Scientist: The target is an ArsR family transcriptional regulator: MDLSILRDNASRAAALLKSLANEDRLMLLCQLVDGEKTVSELEKLTGIRQPTLSQQLGVLRNEGLVATRREGKWIYYSIASAEAMIMLSALHGVFCGDGTDDGSSAPH

The starting minibinder is: DSKLFRKLLKKVKEKAKEYGGSKLAETTFLAALILVMRFYKQELKNGVSPEEAEEDAEEFLAILFDAAAEALEEEQQ

A model of the two together, with the target as the first chain:
Amino acid sequence: MDLSILRDNASRAAALLKSLANEDRLMLLCQLVDGEKTVSELEKLTGIRQPTLSQQLGVLRNEGLVATRREGKWIYYSIASAEAMIMLSALHGVFCGDGTDDGSSAPH
Amino acid sequence: DSKLFRKLLKKVKEKAKEYGGSKLAETTFLAALILVMRFYKQELKNGVSPEEAEEDAEEFLAILFDAAAEALEEEQQ
């Protein structure tokens, strides 16, 4: 394997791992696996209070792991990274899955 | 069947225990393994020999373990 290719893949993977190595950020990403959510919904679902909530969402956005869209006064966060989505889906039962809903999705 | 996956998973579990065995540590080192296995499978798809792809996977995992450990230590700061 070419060292430059390995170095590029390692750099991208390391940045992703750094973003995932935080309980608050991982919980936020887990809540986004099944769809976009507002800041208020994320606060309720995770228990993460301001200003920490905004700081962690900012880190995730700056790393390209989440994206925002505006709809009127609301800002919705969603997972933007294909790597993060694949990773979180594979990790769901270990970290994300705690049994809050077991077969009946809560309506929005 | 992945004899490689089972070999590397054992390393993940051992490494996670070195960092307290928390869900965060387990998740972080497991995430590294998932990325390595995706890389390994892509190399096979691109025609890299199984032996070379396995060596690359082990090297890549070692690099990612160092990155994951550093990230976990910084989180403790």
């Amino acid at each position: 394997m070419d060292l430059s290719i390995l170095r590029d893949n390692a750099s991208r993977a390391a940045a992703l791992l750094k973003s995932l190595a935080n309980e608050d950020r991982l919980m936020l990403l887990c809540q986004l696996v099944d769809g976009e959510k507002t800041v208020s919904e994320l606060e309720k679902l995770t228990g993460i209070r301001q200003p920490t909530l905004s700081q962690q969402l900012g880190v995730l956005r700056n790393e390209g792991l989440v994206a925002t869209r505006r709809e009127g006064k609301w800002i919705y966060y969603s997972i933007a990274s294909a790597e993060a989505m694949i990773m979180l889906s594979a990790l769901h039962g270990v970290f994300c899955g705690d049994g809050t809903d077991d077969g009946s999705s809560a309506p929005h | 069947d992945s004899k490689l996956f089972r070999k590397l998973l054992k390393k993940v579990k051992e490494k996670a225990k070195e960092y307290g065995g928390s869900k965060l540590a387990e998740t972080t080192f497991l995430a590294a393994l998932i990325l390595v296995m995706r890389f390994y499978k892509q190399e096979l798809k691109n025609g890299v020999s199984p032996e070379e792809a396995e060596e690359d996977a082990e090297e890549f995992l070692a690099i990612l373990f160092d990155a994951a450990a550093e990230a976990l230590e910084e989180e403790q700061q």

How does it sit?

Colleague: Its second helix lays Leu30, Ile34 and Leu35 against a hydrophobic target surface that includes Leu17, Met87 and Leu91. Its third helix follows the target from Met1 to Asn22. All structures and outcomes here are computed, not measured.

Scientist: What does F5Y do? The binder's Phe5, in helix 1, has no steady target contact.

Colleague: It scores above the start and becomes the baseline. Tyr5 lies along the target's C-terminal tail, hydrogen-bonding to the Gly103 and Ser105 backbone. The added hydroxyl probably anchors this loop.

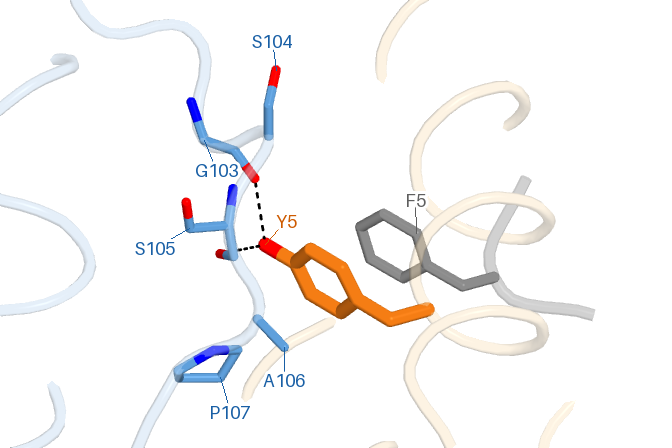
F5Y is shown with the old side chain gray, the new one orange and target residues Gly103 to Pro107 blue. These views use one predicted model apiece and draw its polar contacts as dashes; the text goes by what most predictions agree on, which may be fewer bonds.

Scientist: And Y5L, replacing that tail-binding tyrosine?

Colleague: A weaker binder is expected. Leu5 has no lasting contact, and binder Lys13 loses its salt bridge to target Asp102. Leucine apparently cannot hold the tail.

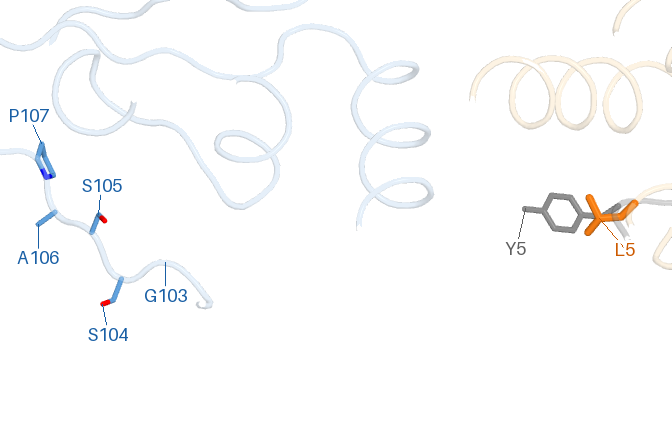
Y5L is shown beside target Gly103 to Pro107.

Scientist: What about Y5W+D56V+L64M? Tyr5 holds the tail, while in helix 3 Asp56 touches target Met1, and Leu64 target Ala13 and Leu17.

Colleague: This scores below the baseline. Val56 and Met64 add contacts, and Trp5 touches target Ala106 and Pro107 without hydrogen bonding. The missing bonds may matter, but no substitution is isolated.

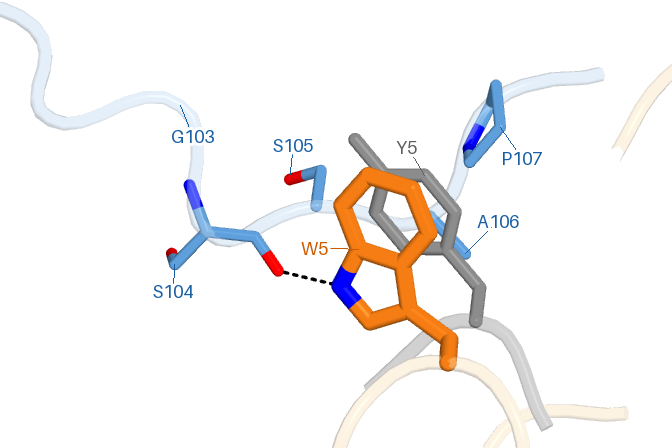
Y5W appears with target Gly103 to Pro107.

Scientist: And T27W+R38E+F60S? In helix 2, Thr27 meets target Leu26, Leu91 and Phe95, and Arg38 pairs with target Glu83. Phe60 covers target Leu6, Asn9 and Ala10.

Colleague: It scores far below the baseline. Trp27 also reaches target Leu88, but the salt bridge disappears and Ser60 only grazes target Leu6. Charge repulsion and lost packing could both contribute.

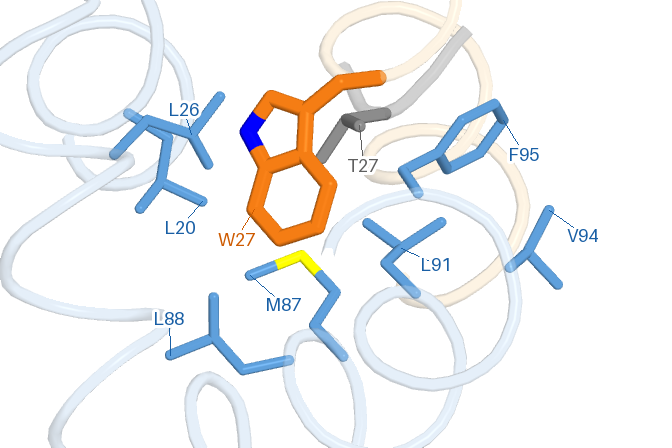
T27W sits among target Leu26, Leu88, Leu91 and Phe95.

Scientist: What if R38N alone replaces the partner of target Glu83?

Colleague: That is expected to be a weaker binder. Asn38 touches target Ile86 instead, and some tail contacts go. A short, neutral side chain probably cannot make up for the charge pair.

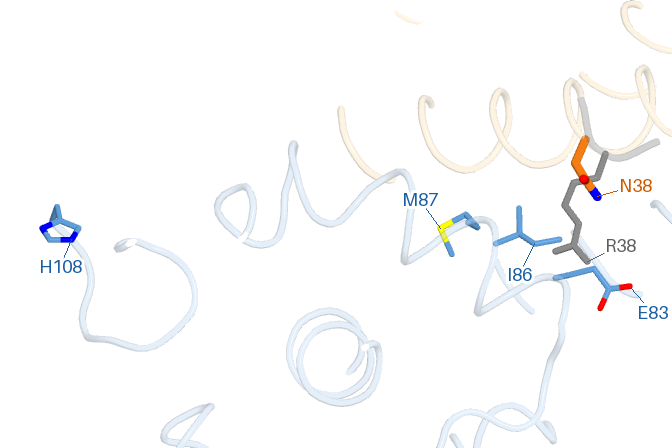
R38N is shown near target Glu83, Ile86 and Met87.

Scientist: And K41E? Lys41, in helix 2, hydrogen-bonds to the backbone of target Pro107.

Colleague: It scores about level with the baseline and is not kept. Glu41 has no steady contact, so that bond seems dispensable.

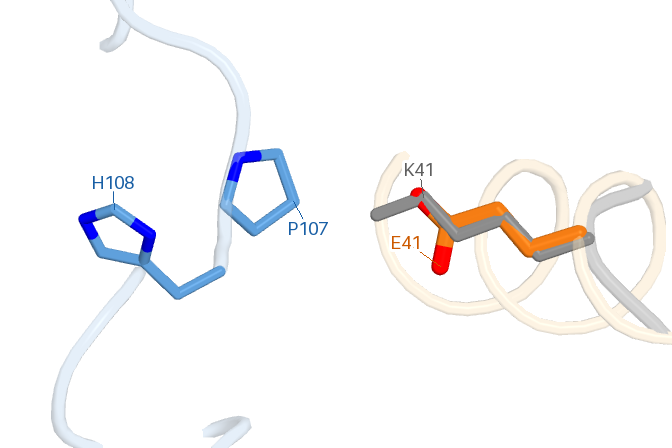
K41E appears beside target Pro107 and His108.

Scientist: How about D56N+L64I, where Asp56 meets target Met1, and Leu64 target Ala13 and Leu17?

Colleague: The design scores below the baseline. Asn56 keeps its contact, while Ile64 trades target Ala13 for Ala10. Its branching may shift the fit, though either substitution could be responsible.

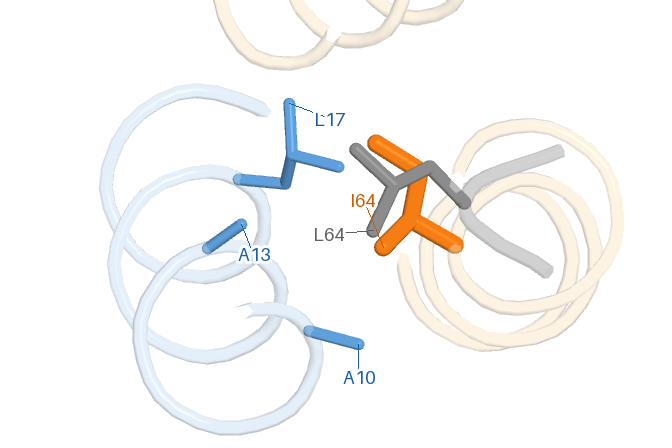
L64I faces target Ala10, Ala13 and Leu17.

Scientist: What of E26Y? Glu26, in helix 2, only brushes target Val94.

Colleague: Expected to be a stronger binder, it becomes the baseline. Tyr26 rests against target Val94 and Asp102 and hydrogen-bonds to the latter's backbone. It plausibly bridges helix and tail while removing a negative charge near that aspartate.

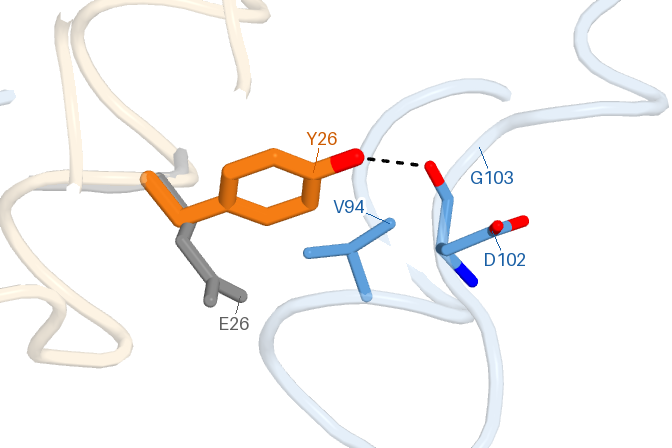
E26Y is shown with target Val94, Asp102 and Gly103.

Scientist: And Y5F+A32G? Tyr5 bonds to target Gly103, and Ala32 in helix 2 touches target Leu17.

Colleague: This pair scores below the baseline. Phe5 leaves the tail and Gly32 hardly reaches target Leu17. Losing either the hydroxyl or the methyl could explain it.

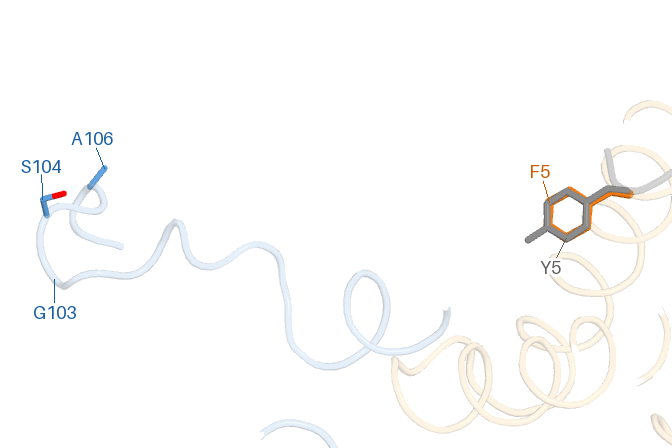
Y5F appears near target Gly103, Ser104 and Ala106.

Scientist: What about A25T+T27A+E59L? Ala25 has no steady contact, Thr27 meets target Leu26, Leu91 and Phe95, and Glu59 in helix 3 touches target Leu6.

Colleague: It scores above the baseline, and all three carry forward. Thr25 stays off the target, Ala27 keeps only Phe95, and Leu59 still meets Leu6. Leucine may suit that nonpolar partner better, but the credit cannot be divided.

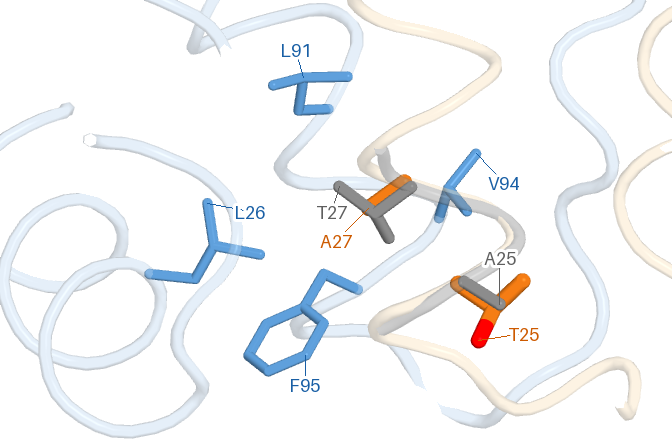
T27A and A25T are shown with target Leu26, Leu91, Val94 and Phe95.

Scientist: And A68G? Ala68, in helix 3, grazes target Leu17.

Colleague: A weaker binder is expected. The contacts are unchanged and do not explain it, though glycine may destabilize the helix.

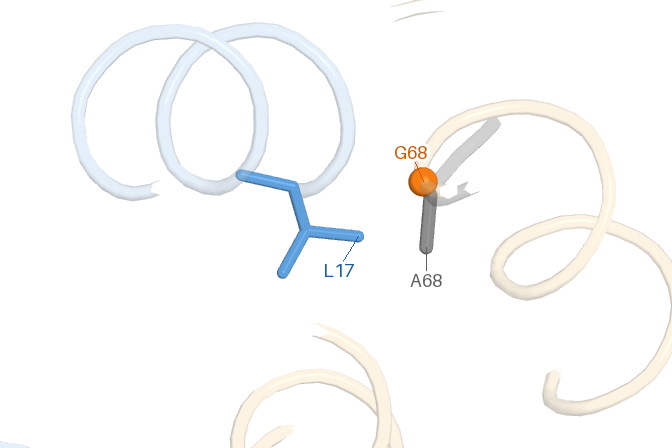
A68G appears beside target Leu17.

Scientist: How does T28V+L44R fare, in helix 2? Thr28 skims target Leu17, Leu20 and Ala21, and Leu44 has no steady partner.

Colleague: It scores above the baseline and replaces it. Val28 settles against target Ala21, while Arg44 stays off the interface. Valine plausibly suits this nonpolar patch, although a surface arginine could help too.

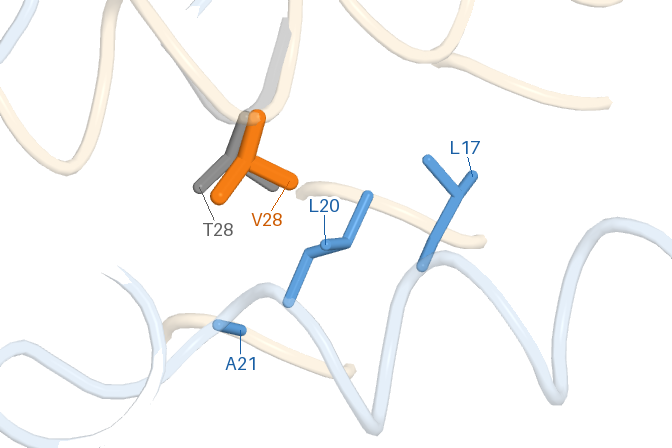
T28V faces target Leu17, Leu20 and Ala21.

Scientist: And Y5F alone? Tyr5 now bonds to target Gly103 and touches Ser104 and His108.

Colleague: It is expected to be a weaker binder. Phe5 loses those contacts, and binder Leu9 and Lys13 also release the tail. Only the hydroxyl differs, which supports its role as an anchor.

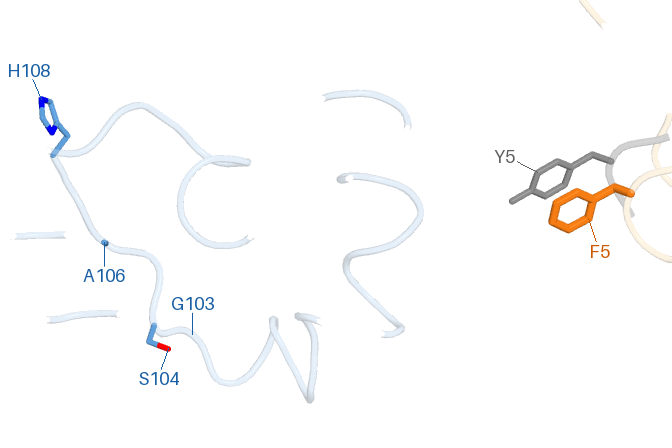
Y5F is shown with target Gly103, Ser104, Ala106 and His108.

Scientist: What about Y26E+A27T? Tyr26 spans target Val94 and Asp102, and Ala27 touches target Phe95.

Colleague: Restoring these starting residues scores below the baseline. Thr27 regains target Leu26 and Leu91, but Glu26 has no lasting partner. The lost tyrosine likely matters, given its earlier effect alone.

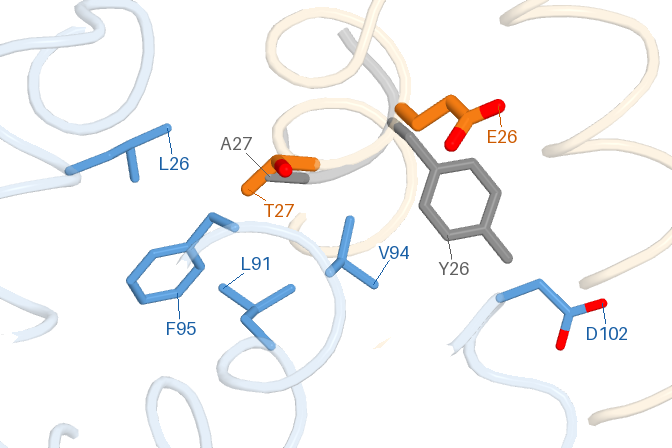
A27T and Y26E appear with target Leu26, Leu91, Val94, Phe95 and Asp102.

Scientist: And S2H+K13V+F39L? In helix 1, Ser2 brushes target His108 and Lys13 pairs with target Asp102. Phe39, in helix 2, meets target Met1 and Asn9.

Colleague: A far weaker binder is expected. His2 and Val13 make no steady contact, Leu39 keeps only target Met1, and binder Tyr5 loses its hydrogen bond. Loosening both ends of the target may explain the drop, with no single substitution clearly responsible.

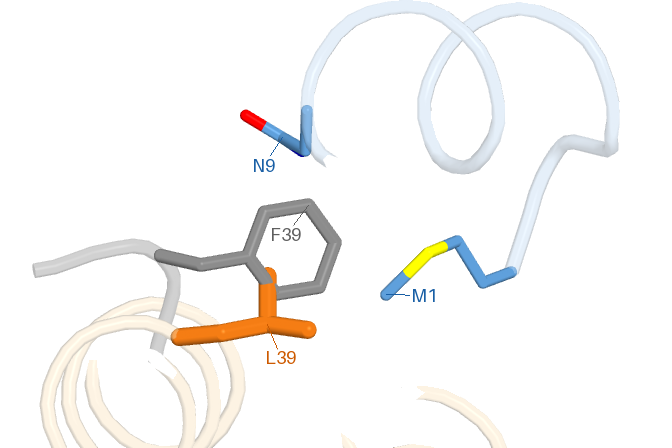
F39L is shown beside target Met1 and Asn9.

Scientist: What does K41E do on this baseline, where Lys41 bonds to the backbone of target His108?

Colleague: It scores about the same, so lysine stays. Glu41 only skims His108, while binder Glu52 gains a bond to the backbone of target Met1, perhaps compensating.

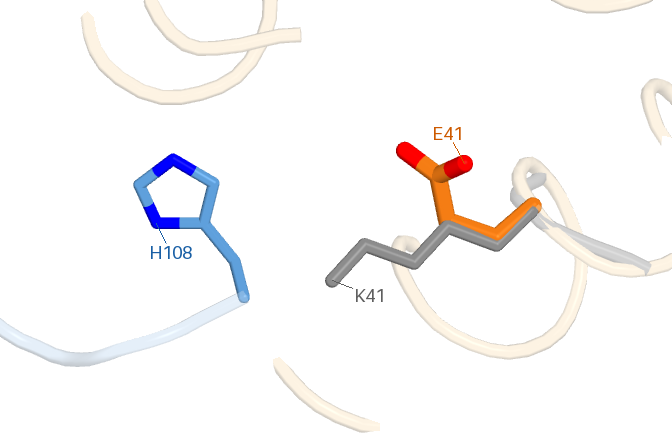
K41E appears next to target His108.

Scientist: And F60Q, replacing the ring over target Leu6, Asn9 and Ala10?

Colleague: That scores below the baseline. Gln60 touches target Leu6 and bonds to its backbone, but loses the other two. The bond apparently cannot repay the ring's broader packing.

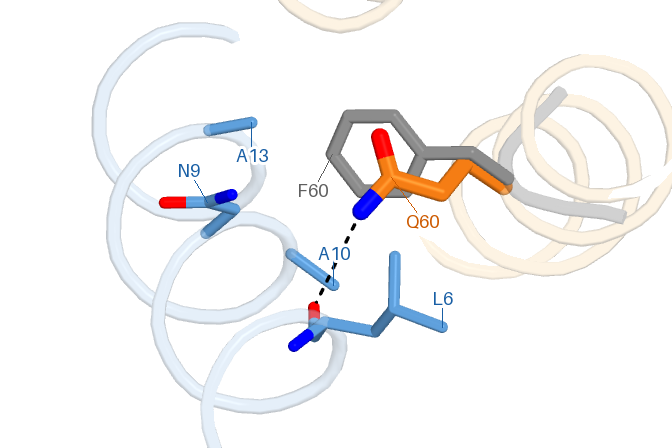
F60Q faces target Leu6, Asn9, Ala10 and Ala13.

Scientist: How about L30Q? Leu30, in helix 2, lies against target Leu91 and Val94.

Colleague: It scores far below the baseline. Gln30 keeps only Leu91, and binder Tyr26 loses its bond to the tail. A polar amide is probably costly on this hydrophobic surface.

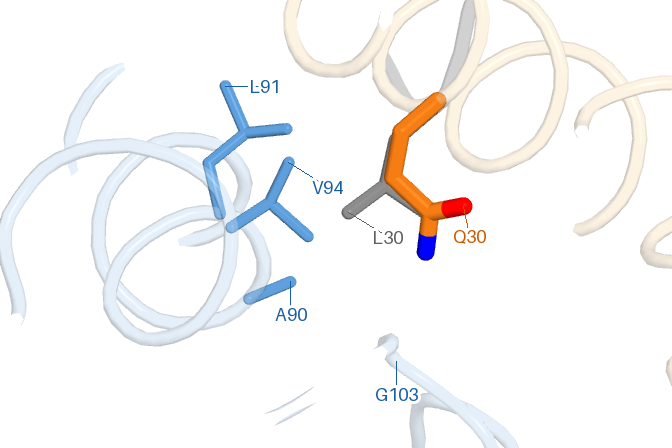
L30Q is shown with target Ala90, Leu91 and Val94.

Scientist: Which design is best overall?

Colleague: The one carrying F5Y+A25T+E26Y+T27A+T28V+L44R+E59L, expected to be a far stronger binder than the start: DSKLYRKLLKKVKEKAKEYGGSKLTYAVFLAALILVMRFYKQERKNGVSPEEAEEDAELFLAILFDAAAEALEEEQQ

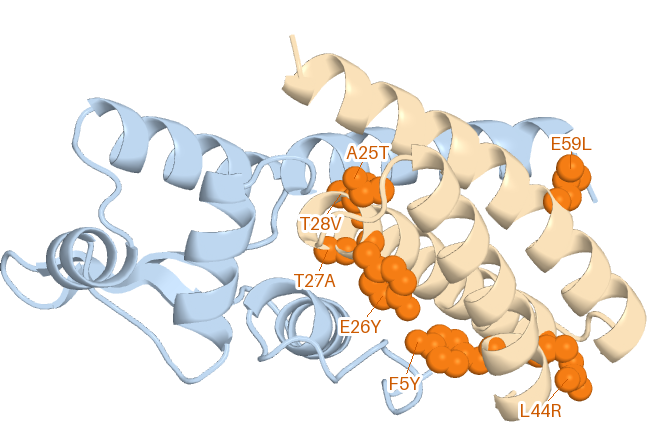
The whole final complex shows the target pale blue, the binder pale orange and side chains that differ from the start as orange spheres.

Scientist: So what does this target want from a binder?

Colleague: The predictions favor a hydrophobic center, with binder Leu30 against target Leu91 and Val94, and binder Phe60 across target Leu6, Asn9 and Ala10. They also favor holding the target's tail through tyrosines at binder positions 5 and 26, which bond to its backbone. Positive side chains suit the target's acids: Arg38 for Glu83 and, less certainly, Lys13 for Asp102. Nonpolar Ala27, Val28 and Leu59 on the binder are favored only as parts of combinations.

The predictions argue against glutamine at binder position 30, polar residues at 60, replacing either tyrosine, removing the charge at 38, and glycine at 68 or possibly 32. Position 41 tolerates either lysine or glutamate.